Researcher: Which surface does this 92-residue minibinder cover? The target is 5-carboxymethyl-2-hydroxymuconate isomerase from Burkholderiales.

Target sequence: MPHFILHHSANLNELHVGRCLTAVNAALAASGHFEEIDIKSRAFQAEQFLVGVEARGRAFVAGTLSVLTGRSDDTRREMGAIALKALVSAIAPTSELHIQVSVEVVEIQRETYAKAVIAG

Starting binder: HARVELETSMEGAREILAAIEREGARTVAEAVAIARRQPILRVRRRPSGDPRLDASVEQLAFEMFVGQLELMREEPEDFAGLETLRIVAEFN

Backbone model:
Amino acid sequence: MPHFILHHSANLNELHVGRCLTAVNAALAASGHFEEIDIKSRAFQAEQFLVGVEARGRAFVAGTLSVLTGRSDDTRREMGAIALKALVSAIAPTSELHIQVSVEVVEIQRETYAKAVIAG
Amino acid sequence: HARVELETSMEGAREILAAIEREGARTVAEAVAIARRQPILRVRRRPSGDPRLDASVEQLAFEMFVGQLELMREEPEDFAGLETLRIVAEFN
């Protein structure tokens, strides 16, 4: 733990997904809240999407940061802001699209979380 | 509730980046301080009624704006054809 999941609309053809994930992981590692090797991120494209009720000119990049329970509201707000800032630093604007970028922080039950390492 | 919008032309964005470089900013905080002083950067605020939250949203908006300037420096072709640079930060 943590896990970061990025979902984005399909009309972001120029989105540098690797740059986004790299920026988020680096910022979270530098924050001191996590062990660097534990930060796991991935991205998914929404092939079918809608923003509001208009079909054109709108896009989203939505991050979900999953963390174990036990952190304060203030700490989780900080983590969300760190991830959002990193995302925005990696996403170029475009005159053709109104791009909404968001991060939510969700909690995973610490008492039921199980993890293993497979190593050589 | 809290919302801060930063906006400038692409010419203005390049001028602000030039000012950051000319003054030798080495940290994000130094770059933000320089950007805050630039009159070509328009700032629009919607206060939440909580001064701490308002200050946090404003700081985040400026940090994101500086991040966009850094990206523009590193990847200028990504900004080709853009007329304005606009960042909006919101917290509930």

Modeller: It covers a target helix, from R77 to A90, and the following loop, I91 to S95, with target R19 nearby. On the binder's third helix, E63 forms a salt bridge with target K85, M64 lies against target L84, K85 and V88, and Q68 hydrogen-bonds to the backbone of target V88 and I91. All structures and outcomes here are computed predictions, not laboratory measurements.

Researcher: With the starting binder as the current lead, would I regret ordering L71F+E83R?

Modeller: Probably; predicted binding gets worse. On helix 3, the larger F71 meets the same target residues as leucine: R19, A90, I91 and A92. Loop position 83 makes no lasting contact either way, and binder D78 loses its salt bridge to target R19. The ring may disturb that pairing, though neither substitution is tested alone.

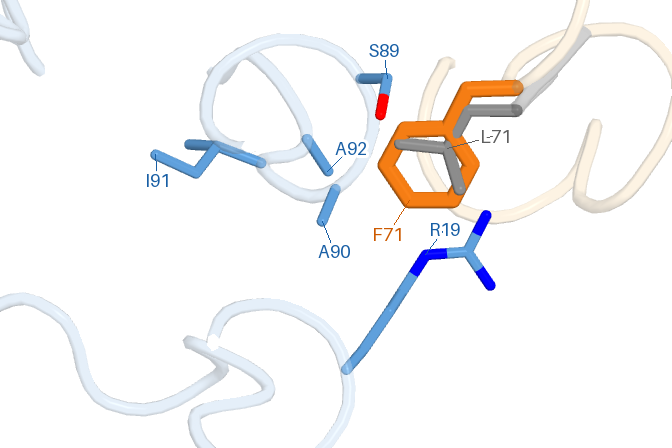
L71F beside target R19 and S89 to A92, with the old side chain gray, the new one orange and target residues blue. In every panel, a dashed line is a polar contact in that particular model; some don't hold up in repeat predictions, and the text doesn't count them.

Researcher: Can A29E+E63V+L71F be regarded as beneficial for engaging the target?

Modeller: No, it is predicted to be highly detrimental. The mutant cannot be placed reliably, so its contacts are unknown. A29, on helix 2, has no stable contact to lose, whereas valine at 63 cannot keep the salt bridge to target K85, which is one plausible cause.

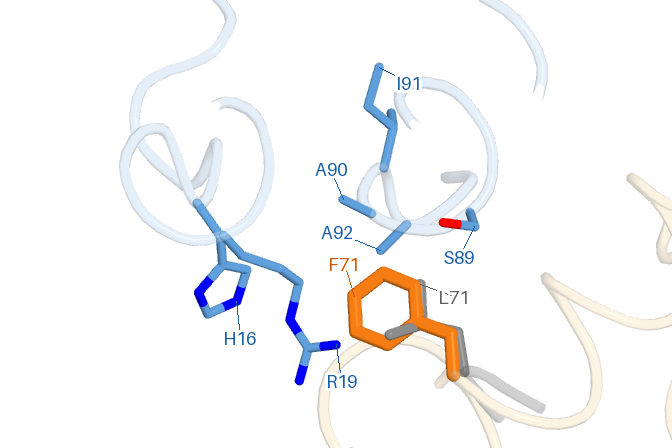
L71F with target H16, R19 and S89 to A92.

Researcher: Does M72L+D78H+E83R improve complementarity at the interface?

Modeller: No, modelled binding is about unchanged. In the binder's loop, H78 still touches target A92 but loses aspartate's salt bridge to target R19. Binder E75 pairs with that arginine instead, perhaps compensating. Positions 72 and 83 stay unengaged, and L71 slips off target A90 and I91. The starting binder remains the current lead.

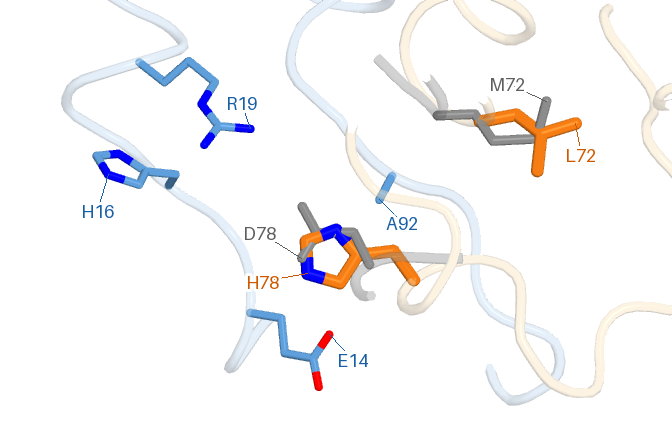
D78H and M72L with target E14, H16, R19 and A92.

Researcher: Is E63Q+L82Q something I'd regret ordering?

Modeller: Probably; binding is expected to weaken. Q63 reaches target K85 with a neutral hydrogen bond in place of a charge pair. In the binder's loop, L82 spans target P93, T94 and S95, while glutamine keeps only P93, bonding to its backbone. That bond and a new contact between binder F79 and target A92 apparently fail to cover the losses.

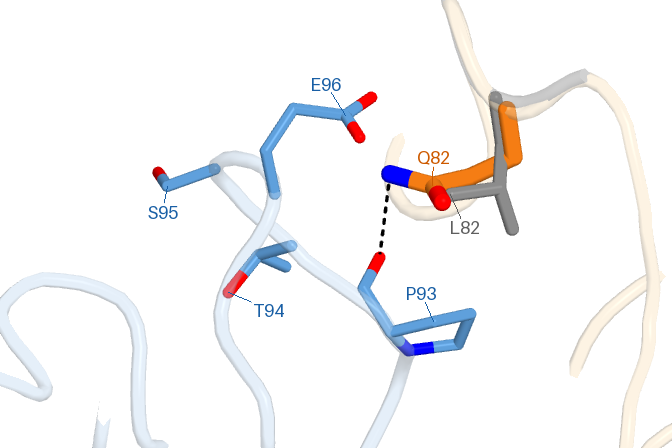
L82Q with target P93 to E96.

Researcher: Is F79V+I87Y beneficial for engagement?

Modeller: No, the prediction is much worse, with no dependable binding arrangement. Loop residue F79 rests on target P93, and aromatic rings suit proline's flat face. On strand 3, I87 only grazes target V88. Removing the first ring or making room for a bulky tyrosine could each be responsible.

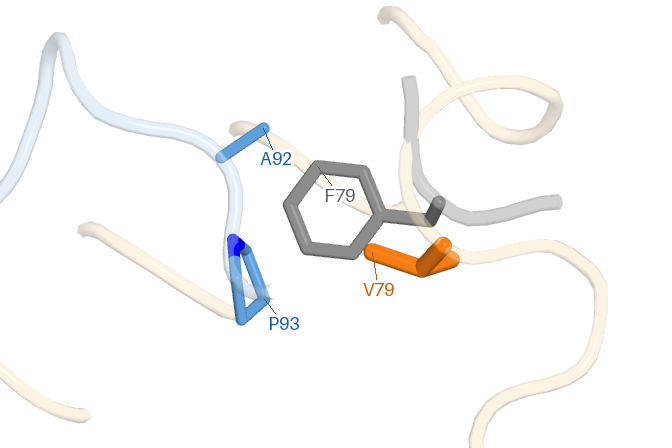
F79V with target A92 and P93.

Researcher: Does E63W+D78M make a better fit?

Modeller: No, computed binding worsens sharply, and the binder's placement becomes uncertain. Two acids that pair with target K85 and R19 give way to uncharged, hydrophobic side chains. Since an earlier mutant tolerates losing D78, position 63 is the likelier culprit.

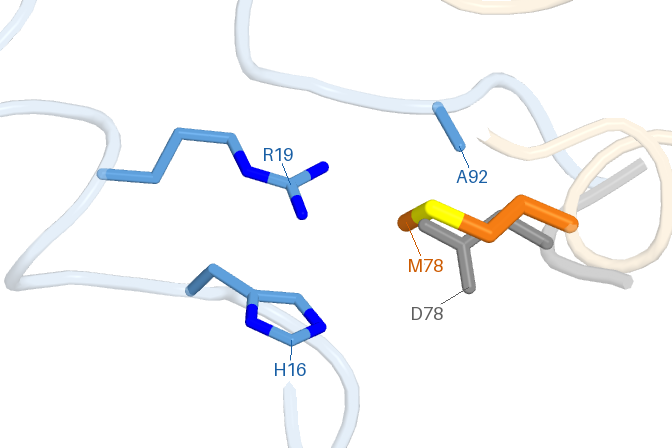
D78M with target H16, R19 and A92.

Researcher: Would I regret V28E+E83R, binding-wise?

Modeller: No, it improves predicted binding and becomes the current lead. Valine 28, on helix 2, has no regular partner, but the longer, acidic glutamate forms a salt bridge with target K85. That second acid at the lysine probably explains the gain, as R83 remains unengaged and L71 loses touch with target I91.

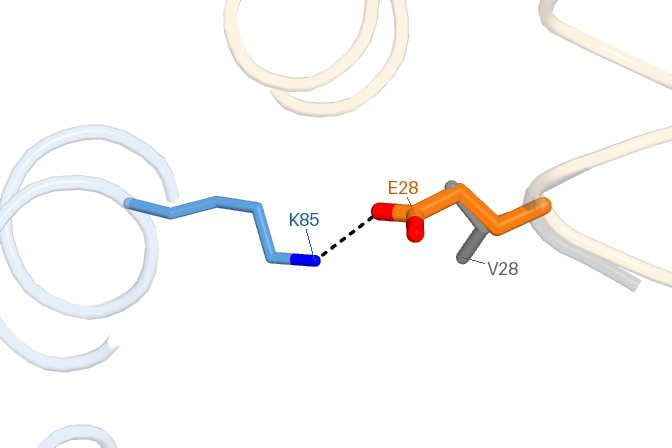
V28E with target K85.

Researcher: Can D78A+L85V be regarded as beneficial on that background?

Modeller: Yes, it is modelled as beneficial, and both substitutions join the current lead. Position 78 goes from resting on target A92 to skimming A92 and P93, while binder position 85, on strand 3, gives up a faint contact with target P93. The benefit may be indirect: binder Q68 settles against target V88, and binder E75 pairs with target R19.

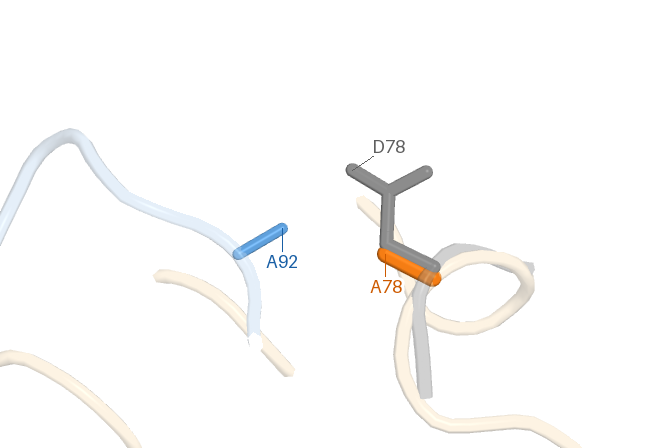
D78A with target A92.

Researcher: Does S56A+E63V improve complementarity?

Modeller: No, predicted binding is far worse. Position 56, on helix 3, makes no persistent contact as either residue. V63 still touches target K85, but without a salt bridge. This suggests that E28 cannot stand in for the acid at 63.

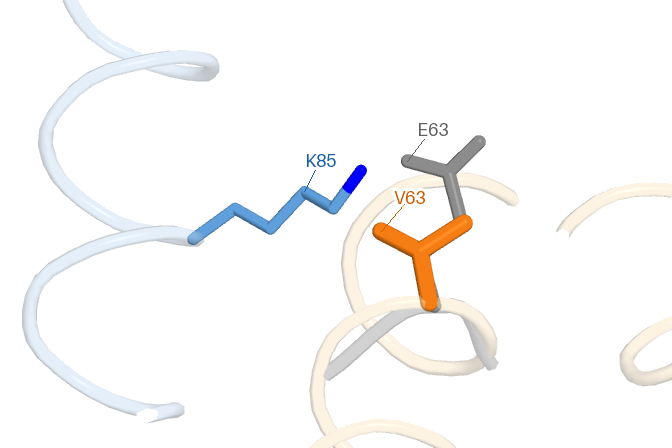
E63V with target K85.

Researcher: Is I20F+S56A+L71F an order I'd regret?

Modeller: Probably; computed binding declines. L71 touches only target A92 in the current lead, and phenylalanine adds target R19, A90 and I91. Position 20, on helix 1, and position 56 stay out of the interface. The contacts don't explain the decline.

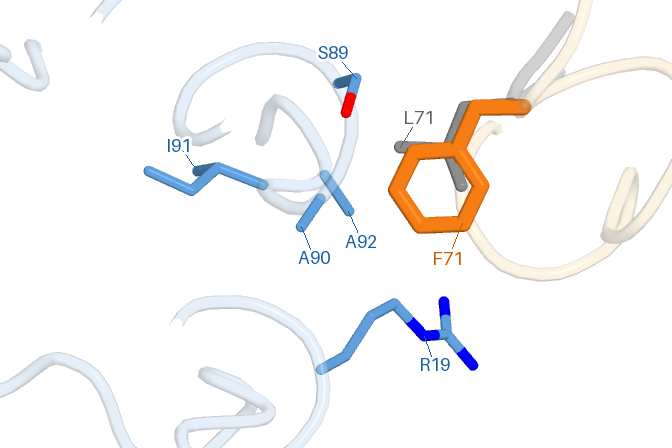
L71F with target R19 and S89 to A92.

Researcher: Does F62Y+L71F benefit engagement?

Modeller: No, it is predicted to be detrimental. Neither ring at helix 3 position 62 holds the target. F71 extends beyond target A92 to R19 and I91, and binder E74 gains a salt bridge to target R19. Again, added contacts leave the loss unexplained.

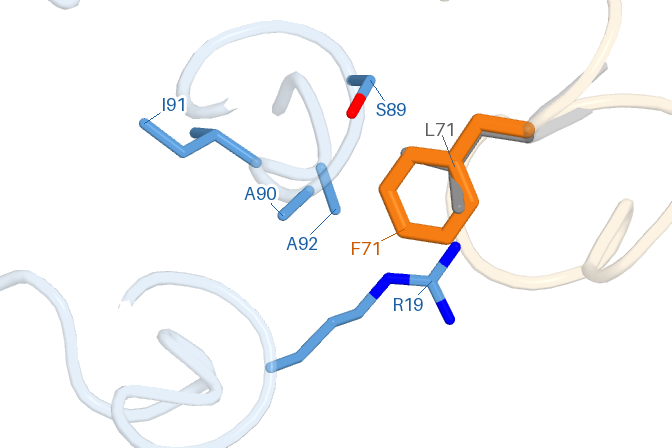
L71F alongside target R19, I91 and A92.

Researcher: Does A18R+L71F+M72I improve the fit to the target?

Modeller: Yes, modelled binding improves greatly, making this the current lead. Where leucine meets only target A92, F71 lies along target S89 through P93, and this time does not touch R19. Its neighbor I72 brushes target P93, unlike methionine, while position 18 on helix 1 stays unengaged. Binder Q68 gains target P93, F79 gains target A92, and R83 makes a backbone hydrogen bond to target S95, although E75 releases target R19. I infer that the accompanying substitutions help seat the ring along the target loop, but no mutant separates their roles.

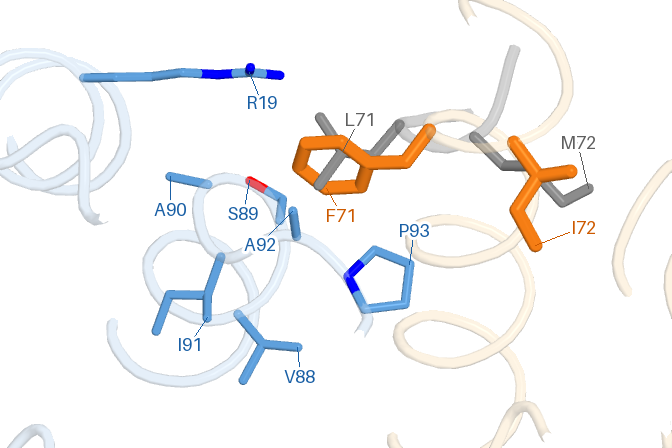
L71F and M72I with target R19 and V88 to P93.

Researcher: Would I regret ordering L82V+R86P?

Modeller: Probably; expected binding falls steeply. The shorter V82 keeps target P93 but loses T94 and S95. Position 86 trades a glancing contact with target H98 for packing against P93, and proline, lacking a backbone NH, may distort strand 3. Binder L53, Q68 and F71 lose target R77, P93 and S89, respectively. New salt bridges from binder E74 and E75 to target R19 don't rescue it.

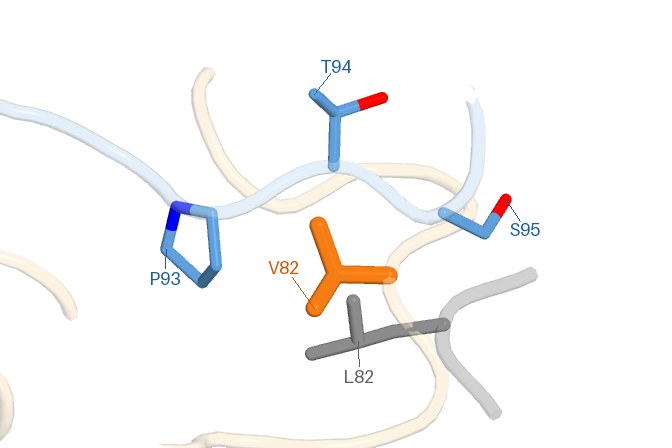
L82V with target P93, T94 and S95.

Researcher: Can Q68N+L82F+F91A be considered beneficial?

Modeller: No, it is computed to be very detrimental, leaving no trustworthy docking. Asparagine may be too short for Q68's hydrogen bonds to the target backbone, and phenylalanine may crowd the target loop where L82 fits. Alanine also removes the strand 3 ring that covers target R77 and A81. Any of these could contribute.

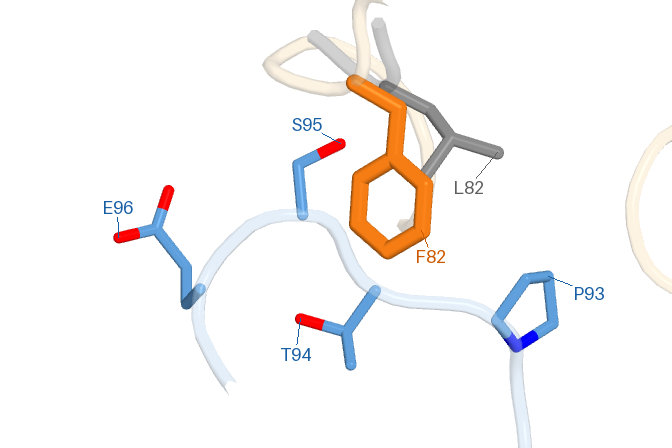
L82F, laid onto the earlier design's pose, with target P93 to E96.

Researcher: Does E28K+L60N improve complementarity?

Modeller: No, predicted binding worsens greatly. K28 loses the salt bridge and now carries the same charge as target K85. On helix 3, L60 lies against target A81 and K85, whereas asparagine offers only a hydrogen bond to the lysine. Binder L53 also loses target R77, and F71 loses target S89 and P93. The lysine seems to need both acids at its tip and nonpolar cover along its stem.

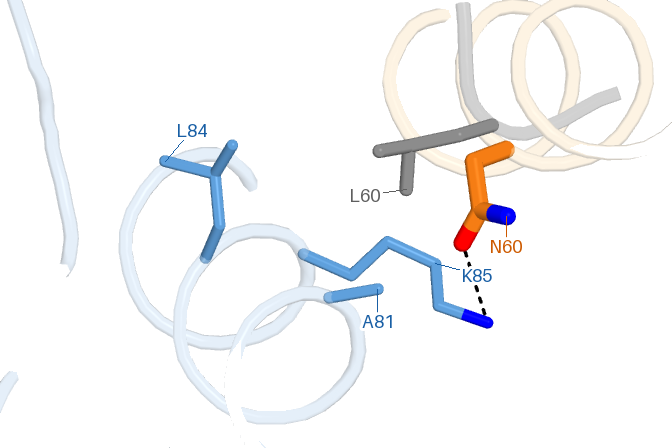
L60N with target A81, L84 and K85.

Researcher: Is M64I+F71L something I'd regret?

Modeller: Probably; modelled binding is much weaker. Flexible M64 spans target L84, K85 and V88, but branched isoleucine reaches only V88. Leucine at 71 merely grazes target S89, I91 and A92, and the target loop contacts gained by Q68, F79 and R83 disappear. Both substitutions reduce packing, so they may share the blame.

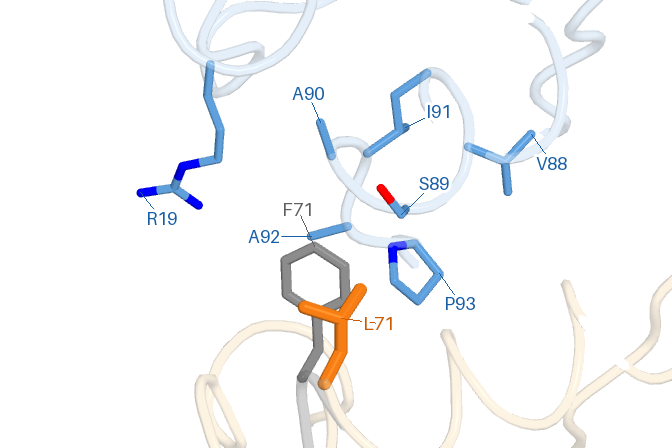
F71L with target R19 and V88 to P93.

Researcher: Is L82Y+R83S beneficial for engaging the target?

Modeller: No, it is predicted to be severely detrimental, with no credible placement. Tyrosine may be too bulky for leucine's spot against target P93 to S95. R83's hydrogen bond to target S95 uses backbone, which serine also has, so I suspect position 82 more.

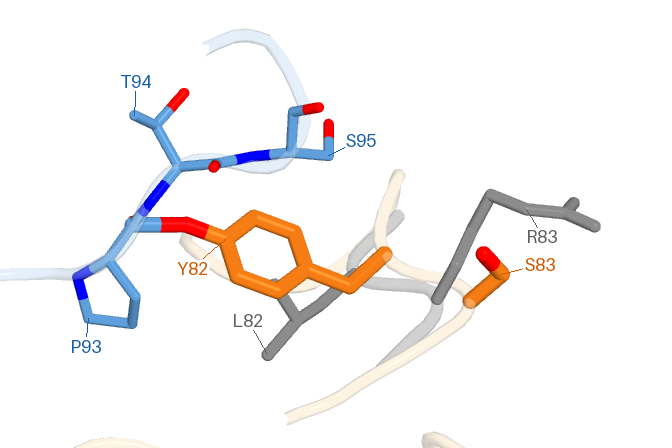
L82Y and R83S with target P93, T94 and S95.

Researcher: Does Q68S+L82G give a more complementary interface?

Modeller: No, computed binding drops heavily, and the bound arrangement is unresolved. Serine probably cannot reach the backbone of target V88 and I91 as glutamine does. Glycine removes the side chain covering target P93 to S95 and may loosen the binder's loop.

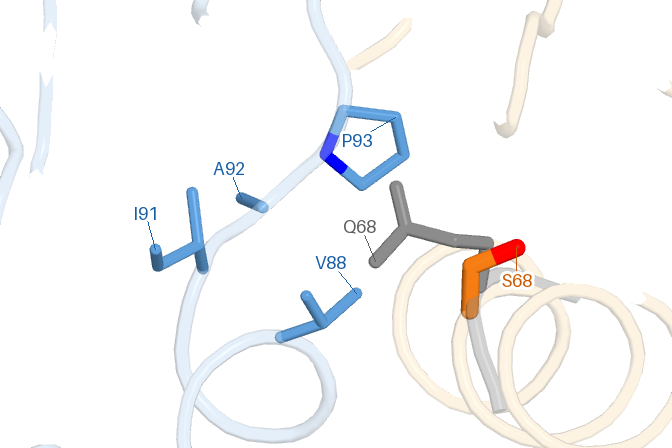
Q68S with target V88, I91, A92 and P93.

Researcher: Which design comes out best overall?

Modeller: The one carrying A18R+V28E+L71F+M72I+D78A+E83R+L85V. It is predicted to bind far better than the start, with a confidently modelled interface.

Final binder: HARVELETSMEGAREILRAIEREGARTEAEAVAIARRQPILRVRRRPSGDPRLDASVEQLAFEMFVGQLEFIREEPEAFAGLRTVRIVAEFN

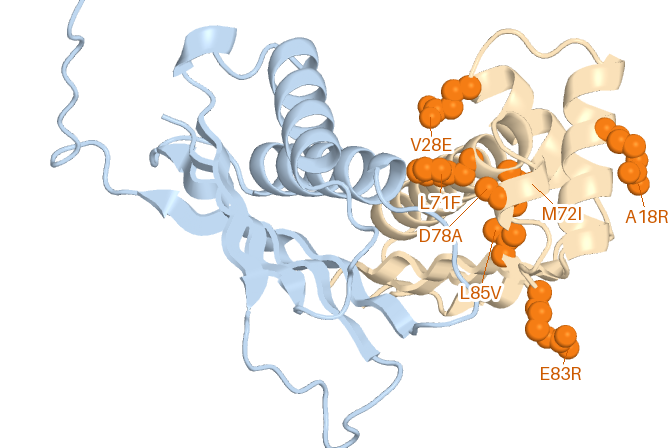
The whole final complex, with the target pale blue, the binder pale orange and side chains that differ from the start as orange spheres.

Researcher: What does this target want from a binder?

Modeller: Along the target helix, the predictions favor acids at binder positions 28 and 63, both paired with target K85, and hydrophobic side chains at 53, 60, 64 and 91, covering target R77 to V88. Toward the target loop, they favor glutamine at binder 68 for backbone hydrogen bonds, phenylalanine at 79 against target A92 and P93, and leucine at 82 across target P93 to S95. Phenylalanine at binder 71 is favored only alongside A18R+M72I, where it follows target S89 to P93.

They disfavor mutants that neutralize or reverse those acids, shorten Q68, shrink the interface rings, make L60 polar, branch M64, or replace L82 with something smaller, polar or aromatic. Those warnings come from combined substitutions, so individual blame is inferred. Salt bridges to target R19 appear in better and worse mutants alike, and look like a poor trade for packing along the target loop.